Redesigning a nanobody against a Streptomyces HNH endonuclease

The target, an HNH endonuclease from Streptomyces or possibly one domain of it: MARIRIWIDPFHADGTVCTHAIKPSGKPRDPKSGCTGRKNYQVMCSEHGKVGEPHGLRVLAEPAQSAHRDSHKAVPASNAA

The starting nanobody: QVQLVESVGGLVQPGDSLRLSCAASGPDADFDHMAWFRQVPGKEREFVSHIDDDYDTLYADSVEGRFTISRDSAKRTVYLQMNTLAPEDTAAYYCAAWDDDDPYRSEYPTLVSWGQGTLVTVSS

A model of the two together, with the target as the first chain:
Amino acid sequence: MARIRIWIDPFHADGTVCTHAIKPSGKPRDPKSGCTGRKNYQVMCSEHGKVGEPHGLRVLAEPAQSAHRDSHKAVPASNAA
Amino acid sequence: QVQLVESVGGLVQPGDSLRLSCAASGPDADFDHMAWFRQVPGKEREFVSHIDDDYDTLYADSVEGRFTISRDSAKRTVYLQMNTLAPEDTAAYYCAAWDDDDPYRSEYPTLVSWGQGTLVTVSS
């Protein structure tokens, strides 16, 4: 694949992606938004979907994001994987 | 530049308690996020606990119920009260601090300020 995106999505407890404005705590800034708060953060890949385990803070998911990005830079096909 | 300085750790016995502190100094030392991490030599650093500027807390499963994080924003200090210590809690403990990201998603790492670490040893 030519272009691969690797990002981190925040998720509510019900598994939906949070697009709401939030406080540093992960709680909604607007209590009437319907947001239940951010439960966890998950590395996402345009080719692999969810990557690895969820994390309680965005900063904790960042090493996994970097590692997955590096795995796409590895020797391009020499392995069975 | 900002400096984070942890208190002296210690050598304790299983079941003991110990309290760590970490003071931030320098320009812009009022952080949204403060946290504790720990590292056993030869292993990767692991998350222990986090507190935000609303005083909401998060704990790693391995320490929840035994450790308590708190902060005093006027003193720019975060604390970790460690109760019921066990040999598996032996590690270098690091204070960490950072501010929120921009509301836009970013593909580069958060800039985290780290302390120099302090050793806690729980004898077996």

Residues are numbered sequentially along each chain, without an antibody numbering scheme. All structures and binding changes here were computed by a model, and none was measured.

At the start, the nanobody's CDR1 and CDR2 loops met a target loop running from Lys23 to Lys27. Its framework and CDR2 covered the target's Leu57 and Leu60, while CDR3 reached Arg58, Val59 and Glu62 on a target helix. Each round changed the current lead, initially this starting design, and was compared with it.

In round 1, arginine 105 to phenylalanine and leucine 111 to isoleucine were together expected to strengthen the complex. In CDR3, Arg105 had lacked a steady partner, whereas Phe105 lay against the target's Arg5, which also gained a salt bridge to the binder's Glu107. Removing a positive charge may have eased that approach. Neither residue at 111 made lasting contact, but its contribution could not be separated. Both changes were kept.

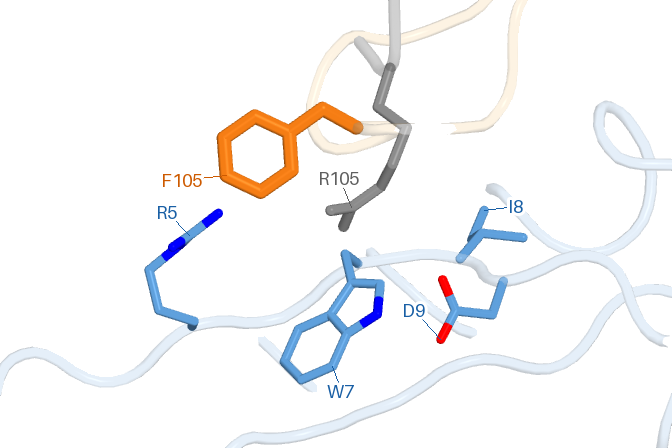
Arginine 105 to phenylalanine near target Arg5, Trp7, Ile8 and Asp9, with the old side chain gray, the new one orange and target residues blue. Only one of the repeated predictions is pictured each time, with dashes for its possible hydrogen bonds; the description keeps to bonds found in a majority of the models.

Engineered into the current lead in round 2, valine 112 to threonine sharply loosened predicted binding. Val112, in CDR3, had only grazed the target's Val59, yet the variant could not be placed reliably on the target. So faint a contact hardly explained the loss, and the lead stood.

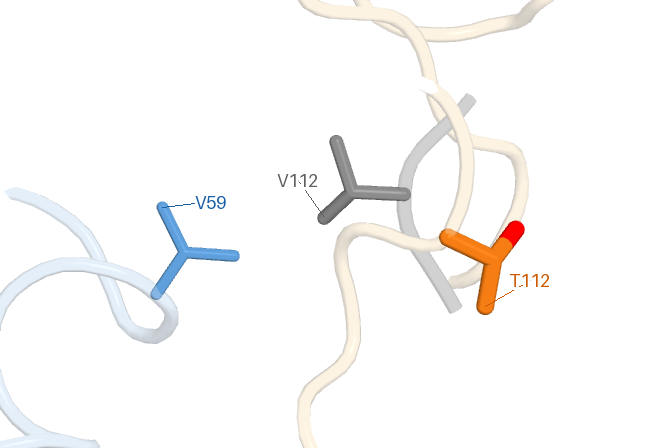
Valine 112 to threonine beside target Val59.

Round 3 changed proline 109 to serine and threonine 110 to arginine, and predicted binding declined steeply. In CDR3, Pro109 had brushed the target's Arg58 and Glu62, while Thr110 hydrogen-bonded to both. No dependable complex emerged. A long, positive side chain beside the target's Arg58 could have been responsible, as could losing proline's rigidity. Both changes were dropped.

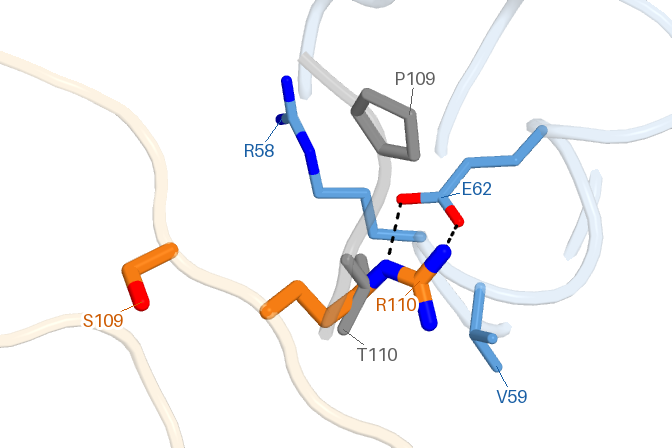
Threonine 110 to arginine and proline 109 to serine, with target Arg58, Val59 and Glu62.

For round 4, serine 106 to alanine with threonine 110 to arginine, the predicted direction was far downward. The binder's Ser106 had rested against the target's Arg58, and again the model found no convincing arrangement. Suspicion fell on Arg110, shared with the previous round, although it was never tried alone. The lead stayed.

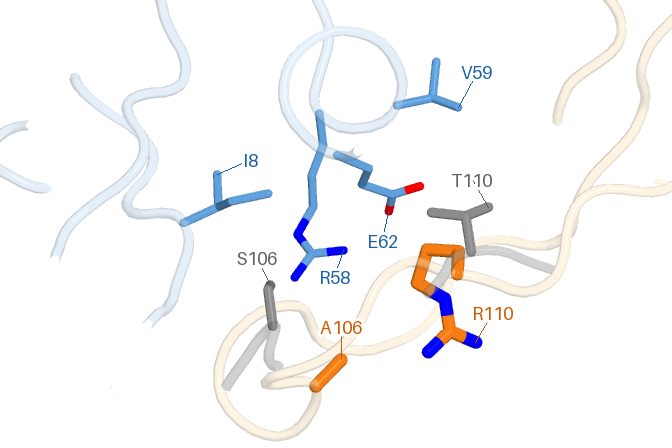
Serine 106 to alanine and threonine 110 to arginine, with target Ile8, Arg58, Val59 and Glu62.

The round 5 variant, histidine 33 to threonine with aspartate 54 to proline, was predicted to have much lower affinity. His33 in CDR1 had lain against the target's Pro24, and Asp54 in CDR2 had hydrogen-bonded to the target's Ser25. Proline cannot supply that side-chain bond, and threonine offers less surface than histidine. With no trustworthy complex to distinguish these explanations, both changes were discarded.

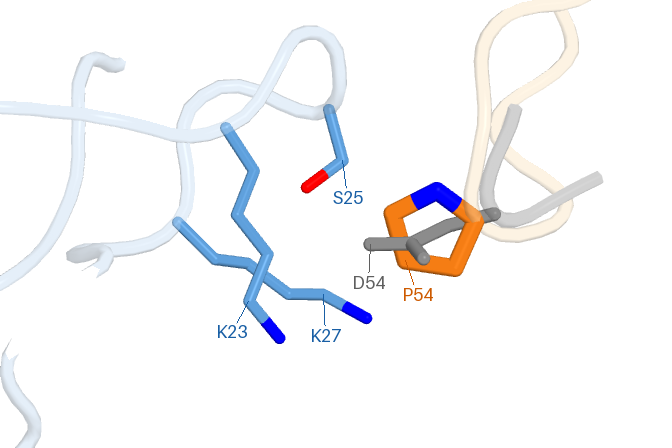
Aspartate 54 to proline, with the variant laid onto the earlier pose near target Lys23, Ser25 and Lys27.

In round 6, aspartate 32 to serine, aspartate 101 to tyrosine, proline 103 to tyrosine and phenylalanine 105 back to arginine were expected to strengthen the complex. Ser32 extended CDR1's contact from the target's Pro24 to Ser25. Tyr101 gave up a salt bridge to the target's Arg58 and merely skimmed its Ile22, while Tyr103 found no steady partner where proline had made faint contacts. The restored Arg105 lay against the target's Trp7 and made a backbone hydrogen bond to its Arg5, so phenylalanine was not required. All four were carried forward, sharing the credit.

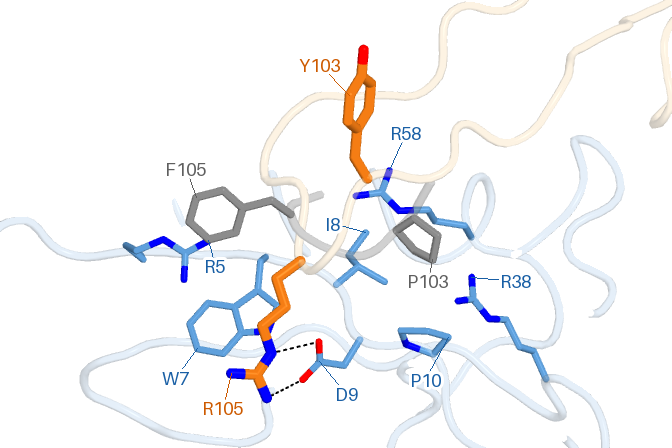
Phenylalanine 105 to arginine and proline 103 to tyrosine, with target residues including Arg5, Trp7, Pro10 and Arg58.

Introduced in round 7, leucine 58 to phenylalanine and tyrosine 101 to glycine loosened predicted binding. In CDR2, Leu58 had nestled against the target's Leu57, but the flat ring only brushed Leu57 and Leu60. Gly101 held no contact, and the binder's Asp102 left the target's Ile22. Poorer hydrophobic fit or a floppier CDR3 could account for this. Neither change was kept.

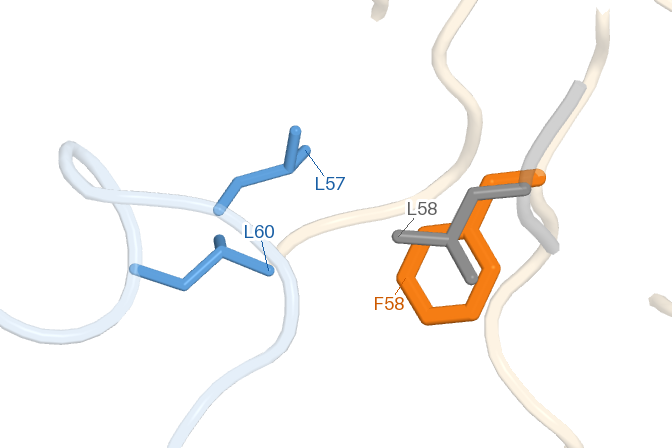
Leucine 58 to phenylalanine beside target Leu57 and Leu60.

Round 8 changed aspartate 54 to lysine and glutamate 107 to aspartate, with a large predicted decline. The binder's Asp54 had formed a salt bridge with the target's Lys27, a pairing lysine would turn into repulsion. Its Glu107 had paired with the target's Arg5 and lain along Ile6 and Trp7 on a target strand, perhaps beyond aspartate's shorter reach. Neither replacement held a contact, new interactions elsewhere did not compensate, and the lead stood.

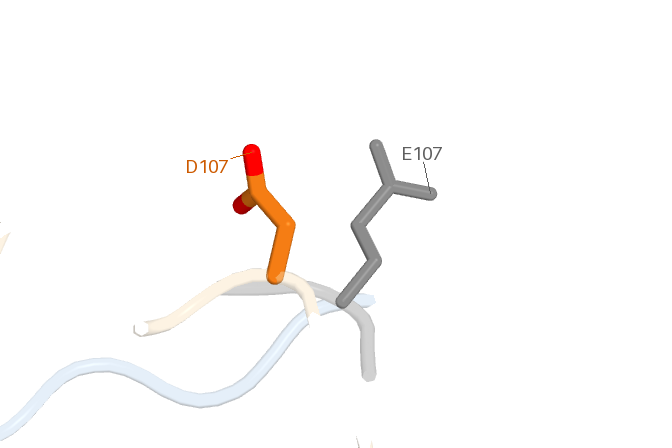
Glutamate 107 to aspartate, with the old binder laid onto the new pose and no target residue close enough to draw.

For round 9, aspartate 102 to tyrosine, the predicted direction was downward. This CDR3 aspartate had sat against the target's Ile22, whereas tyrosine only skimmed the target's His20, Ile22 and Arg38. The binder's Glu107 also stopped packing against the target's Arg5. A small acid probably suited these basic surroundings better, and it was retained.

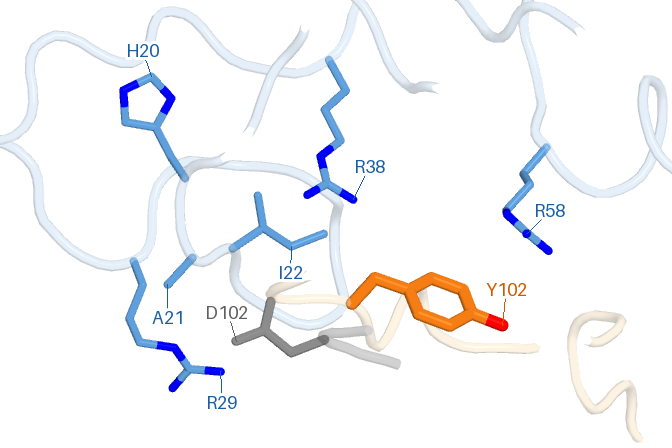
Aspartate 102 to tyrosine, with target residues including His20, Ile22, Arg29 and Arg38.

The round 10 variant, tyrosine 108 to phenylalanine, was predicted to roughly preserve affinity. Both CDR3 residues hydrogen-bonded to the target's Arg58 through their backbone, which suggested the hydroxyl was dispensable. The binder's Glu107 lost a backbone bond to the target's Gln65 at little apparent cost. The lead kept tyrosine.

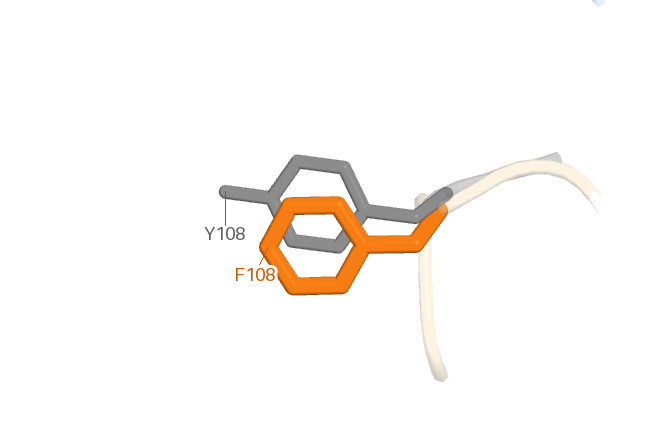
Tyrosine 108 to phenylalanine, with no target residue close enough to draw.

In round 11, valine 112 to threonine, now on a different lead, was expected to strengthen the complex. Thr112 lost valine's faint touch on the target's Val59, but contacts shifted elsewhere. The framework's Phe37 moved from the target's Leu60 to Val59, and the binder's Tyr101 gained a backbone bond to the target's Arg38, while its Asp52 lost a salt bridge to the target's Lys27. The contrast with round 2 suggested an indirect effect that depended on the surrounding sequence. The change was kept.

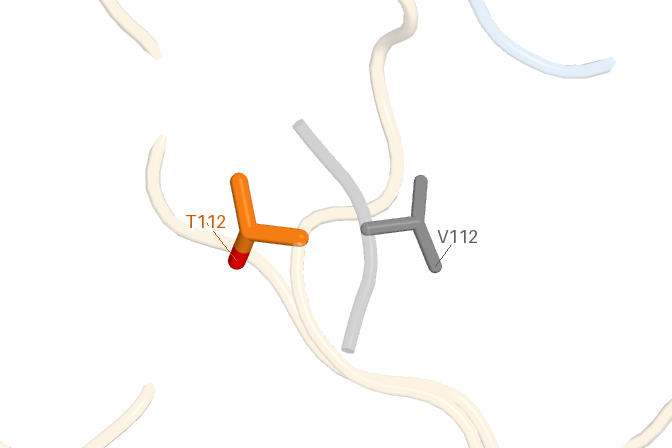
Valine 112 to threonine, with the old binder laid onto the new pose and no target residue close enough to draw.

Built into the current lead in round 12, threonine 110 to glutamine greatly loosened predicted binding. Gln110 still touched the target's Arg58 and Val59 and kept the backbone bond to its Glu62, but threonine's side-chain hydrogen bonds to Arg58 and Glu62 vanished. This single change suggested that a short hydroxyl side chain fitted the helix especially well, consistent with both arginine variants. Threonine stayed.

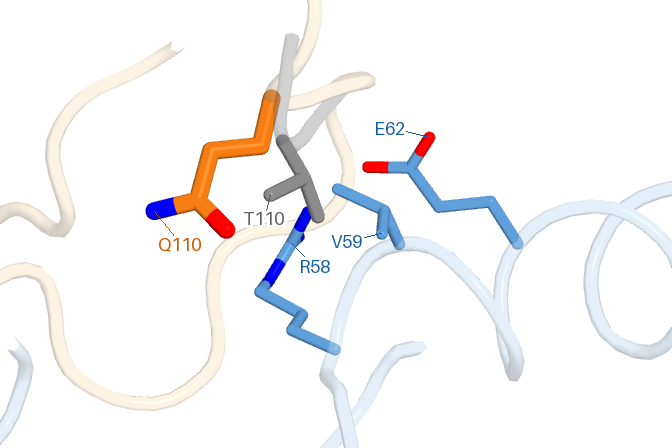
Threonine 110 to glutamine beside target Arg58, Val59 and Glu62.

Round 13 changed serine 32, tyrosine 101, tyrosine 103 and glutamate 107 each to aspartate, and predicted binding fell steeply. In the lead, these had respectively met the target's Pro24 and Ser25, its Arg38, its Pro10 and Arg58, and its strand near Arg5. The variant had no reliable placement. Extra negative charge apparently could not replace shape and reach, even against a basic surface. All four were dropped.

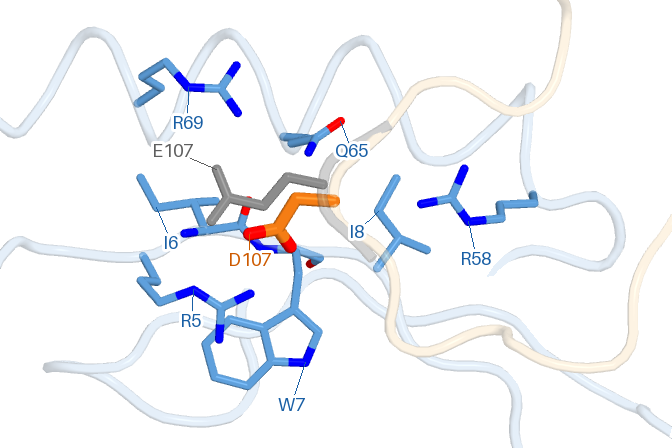
Glutamate 107 to aspartate, with the variant laid onto the earlier pose near target residues including Arg5, Ile6 and Trp7.

For round 14, tyrosine 103 to asparagine, the predicted direction was sharply downward. The binder's ring had by now settled against the target's Pro10 and Arg58, and asparagine held neither. The binder's Ser106 and Glu107 also lost contacts with the target strand. A broad aromatic face probably helped seat this stretch of CDR3, and tyrosine was retained.

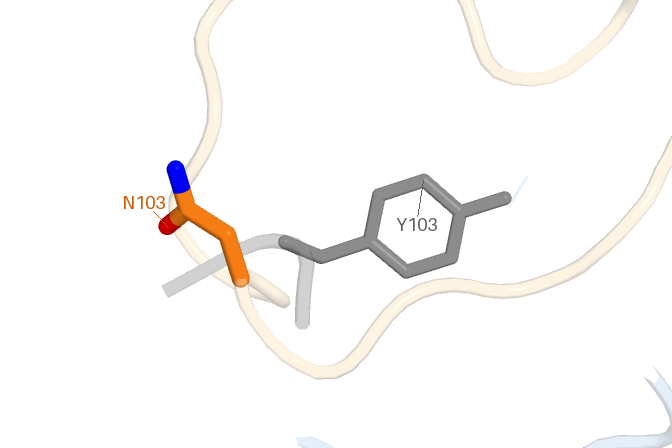
Tyrosine 103 to asparagine, with the old binder laid onto the new pose and no target residue close enough to draw.

The round 15 variant, serine 106 to glycine, was predicted to leave affinity about the same. Ser106 had made backbone bonds to the target's Ile8 and Arg58, whereas glycine only grazed the target's Trp7 and Arg58. The binder's Glu107 lost contacts too, but its Asp102 gained a hydrogen bond to the target's Ile22 and a salt bridge to Arg29, possibly balancing the losses. The lead was unchanged.

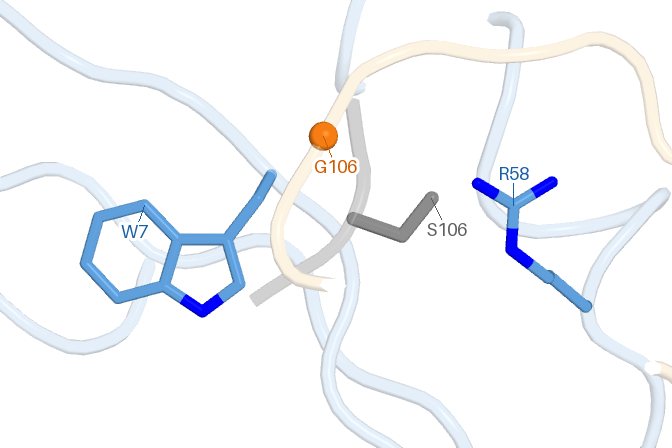
Serine 106 to glycine near target Trp7 and Arg58.

In round 16, serine 32 to histidine was expected to weaken the complex. Both CDR1 residues lay against the target's Pro24 and Ser25, and the binder's Asp102 even gained a hydrogen bond, so the contacts left the decline unexplained. Serine stayed.

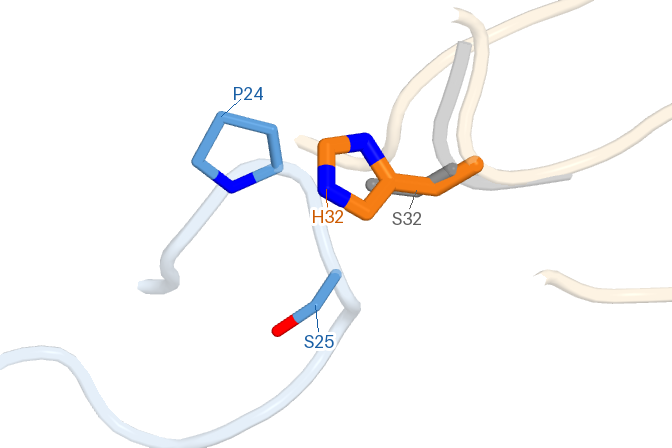
Serine 32 to histidine beside target Pro24 and Ser25.

Engineered together in round 17, histidine 33 to proline and aspartate 100 to asparagine severely loosened predicted binding. The binder's His33 had hydrogen-bonded to the backbone of the target's Ser25, while its Asp100 bonded backbone to backbone with the target's Pro24 and lay along Ser25 and Gly26. No credible complex remained. Proline lacks histidine's hydrogen-bonding groups, though the lost charge could also have mattered. Neither change was kept.

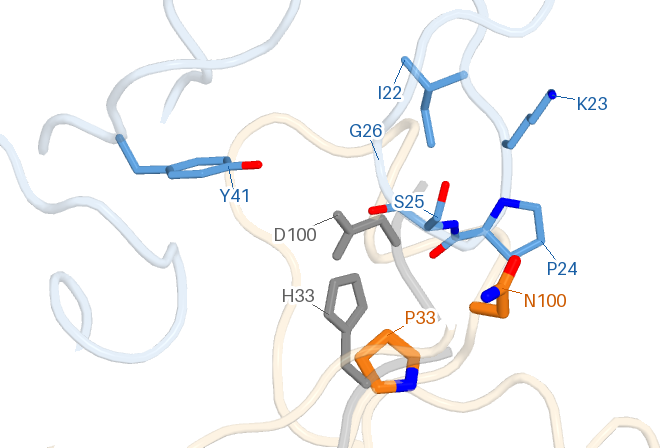
Aspartate 100 to asparagine and histidine 33 to proline, with the variant laid onto the earlier pose near target residues including Pro24, Ser25 and Gly26.

Round 18 changed aspartate 54 to arginine, aspartate 99 to asparagine, aspartate 100 to tyrosine and tyrosine 108 to asparagine, with a large predicted decline. The three aspartates had lined the target's loop from Pro24 to Lys27, and Tyr108 had bonded to the target's Arg58. The model could not confidently place the variant. Stripping acids from beside a lysine-bearing loop was a plausible cause, but no change was isolated, and the lead stood.

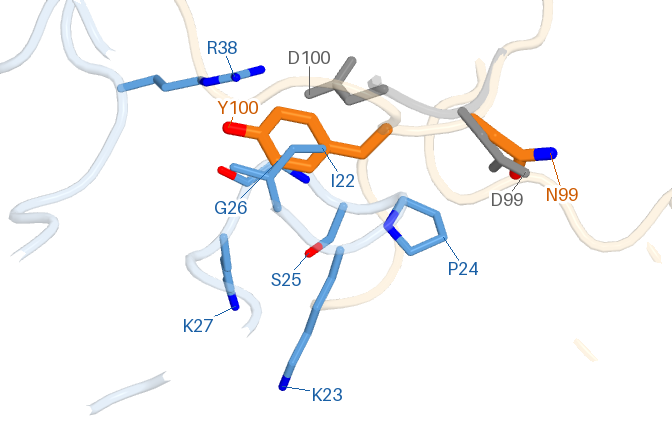
Aspartate 100 to tyrosine and aspartate 99 to asparagine, with the variant laid onto the earlier pose near target residues including Lys23, Pro24 and Lys27.

The best design overall came from round 11: QVQLVESVGGLVQPGDSLRLSCAASGPDADFSHMAWFRQVPGKEREFVSHIDDDYDTLYADSVEGRFTISRDSAKRTVYLQMNTLAPEDTAAYYCAAWDDYDYYRSEYPTITSWGQGTLVTVSS

It differed from the start at Ser32, Tyr101, Tyr103, Ile111 and Thr112, and was predicted to bind far better, with a confidently modelled interface.

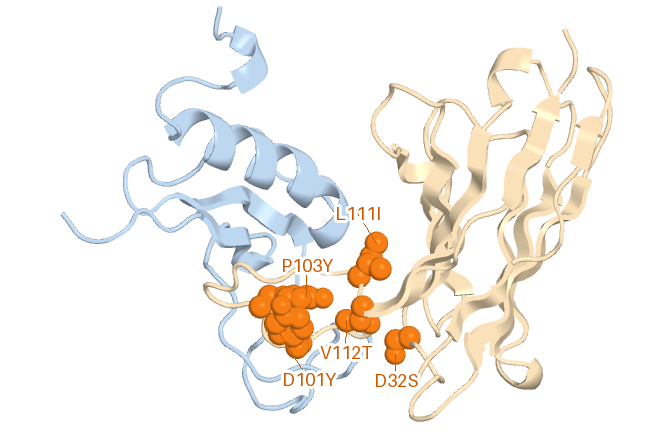
The whole final complex, with the target pale blue, the binder pale orange and side chains that differ from the start as orange spheres.

Against this target, the predictions favor a CDR3 that spans the helix and the neighboring strand. Single changes most strongly support a short hydroxyl side chain at binder position 110, for the target's Arg58 and Glu62, and an aromatic ring at 103, for its Pro10 and Arg58. They also favor aspartate over tyrosine at 102 and serine over histidine at 32. Combined changes suggest keeping glutamate at 107 for the target's Arg5, aspartate at 54 for its Lys27, histidine at 33 and aspartate at 100 along its loop, and leucine at 58 against its Leu57. Binder positions 106 and 108 tolerate glycine and phenylalanine respectively, while threonine at 112 helps only in some contexts. The predictions argue against long side chains at 110, small polar ones at 103, positive charges at 54, prolines at 33 or 54, and adding acids indiscriminately because the target looks basic.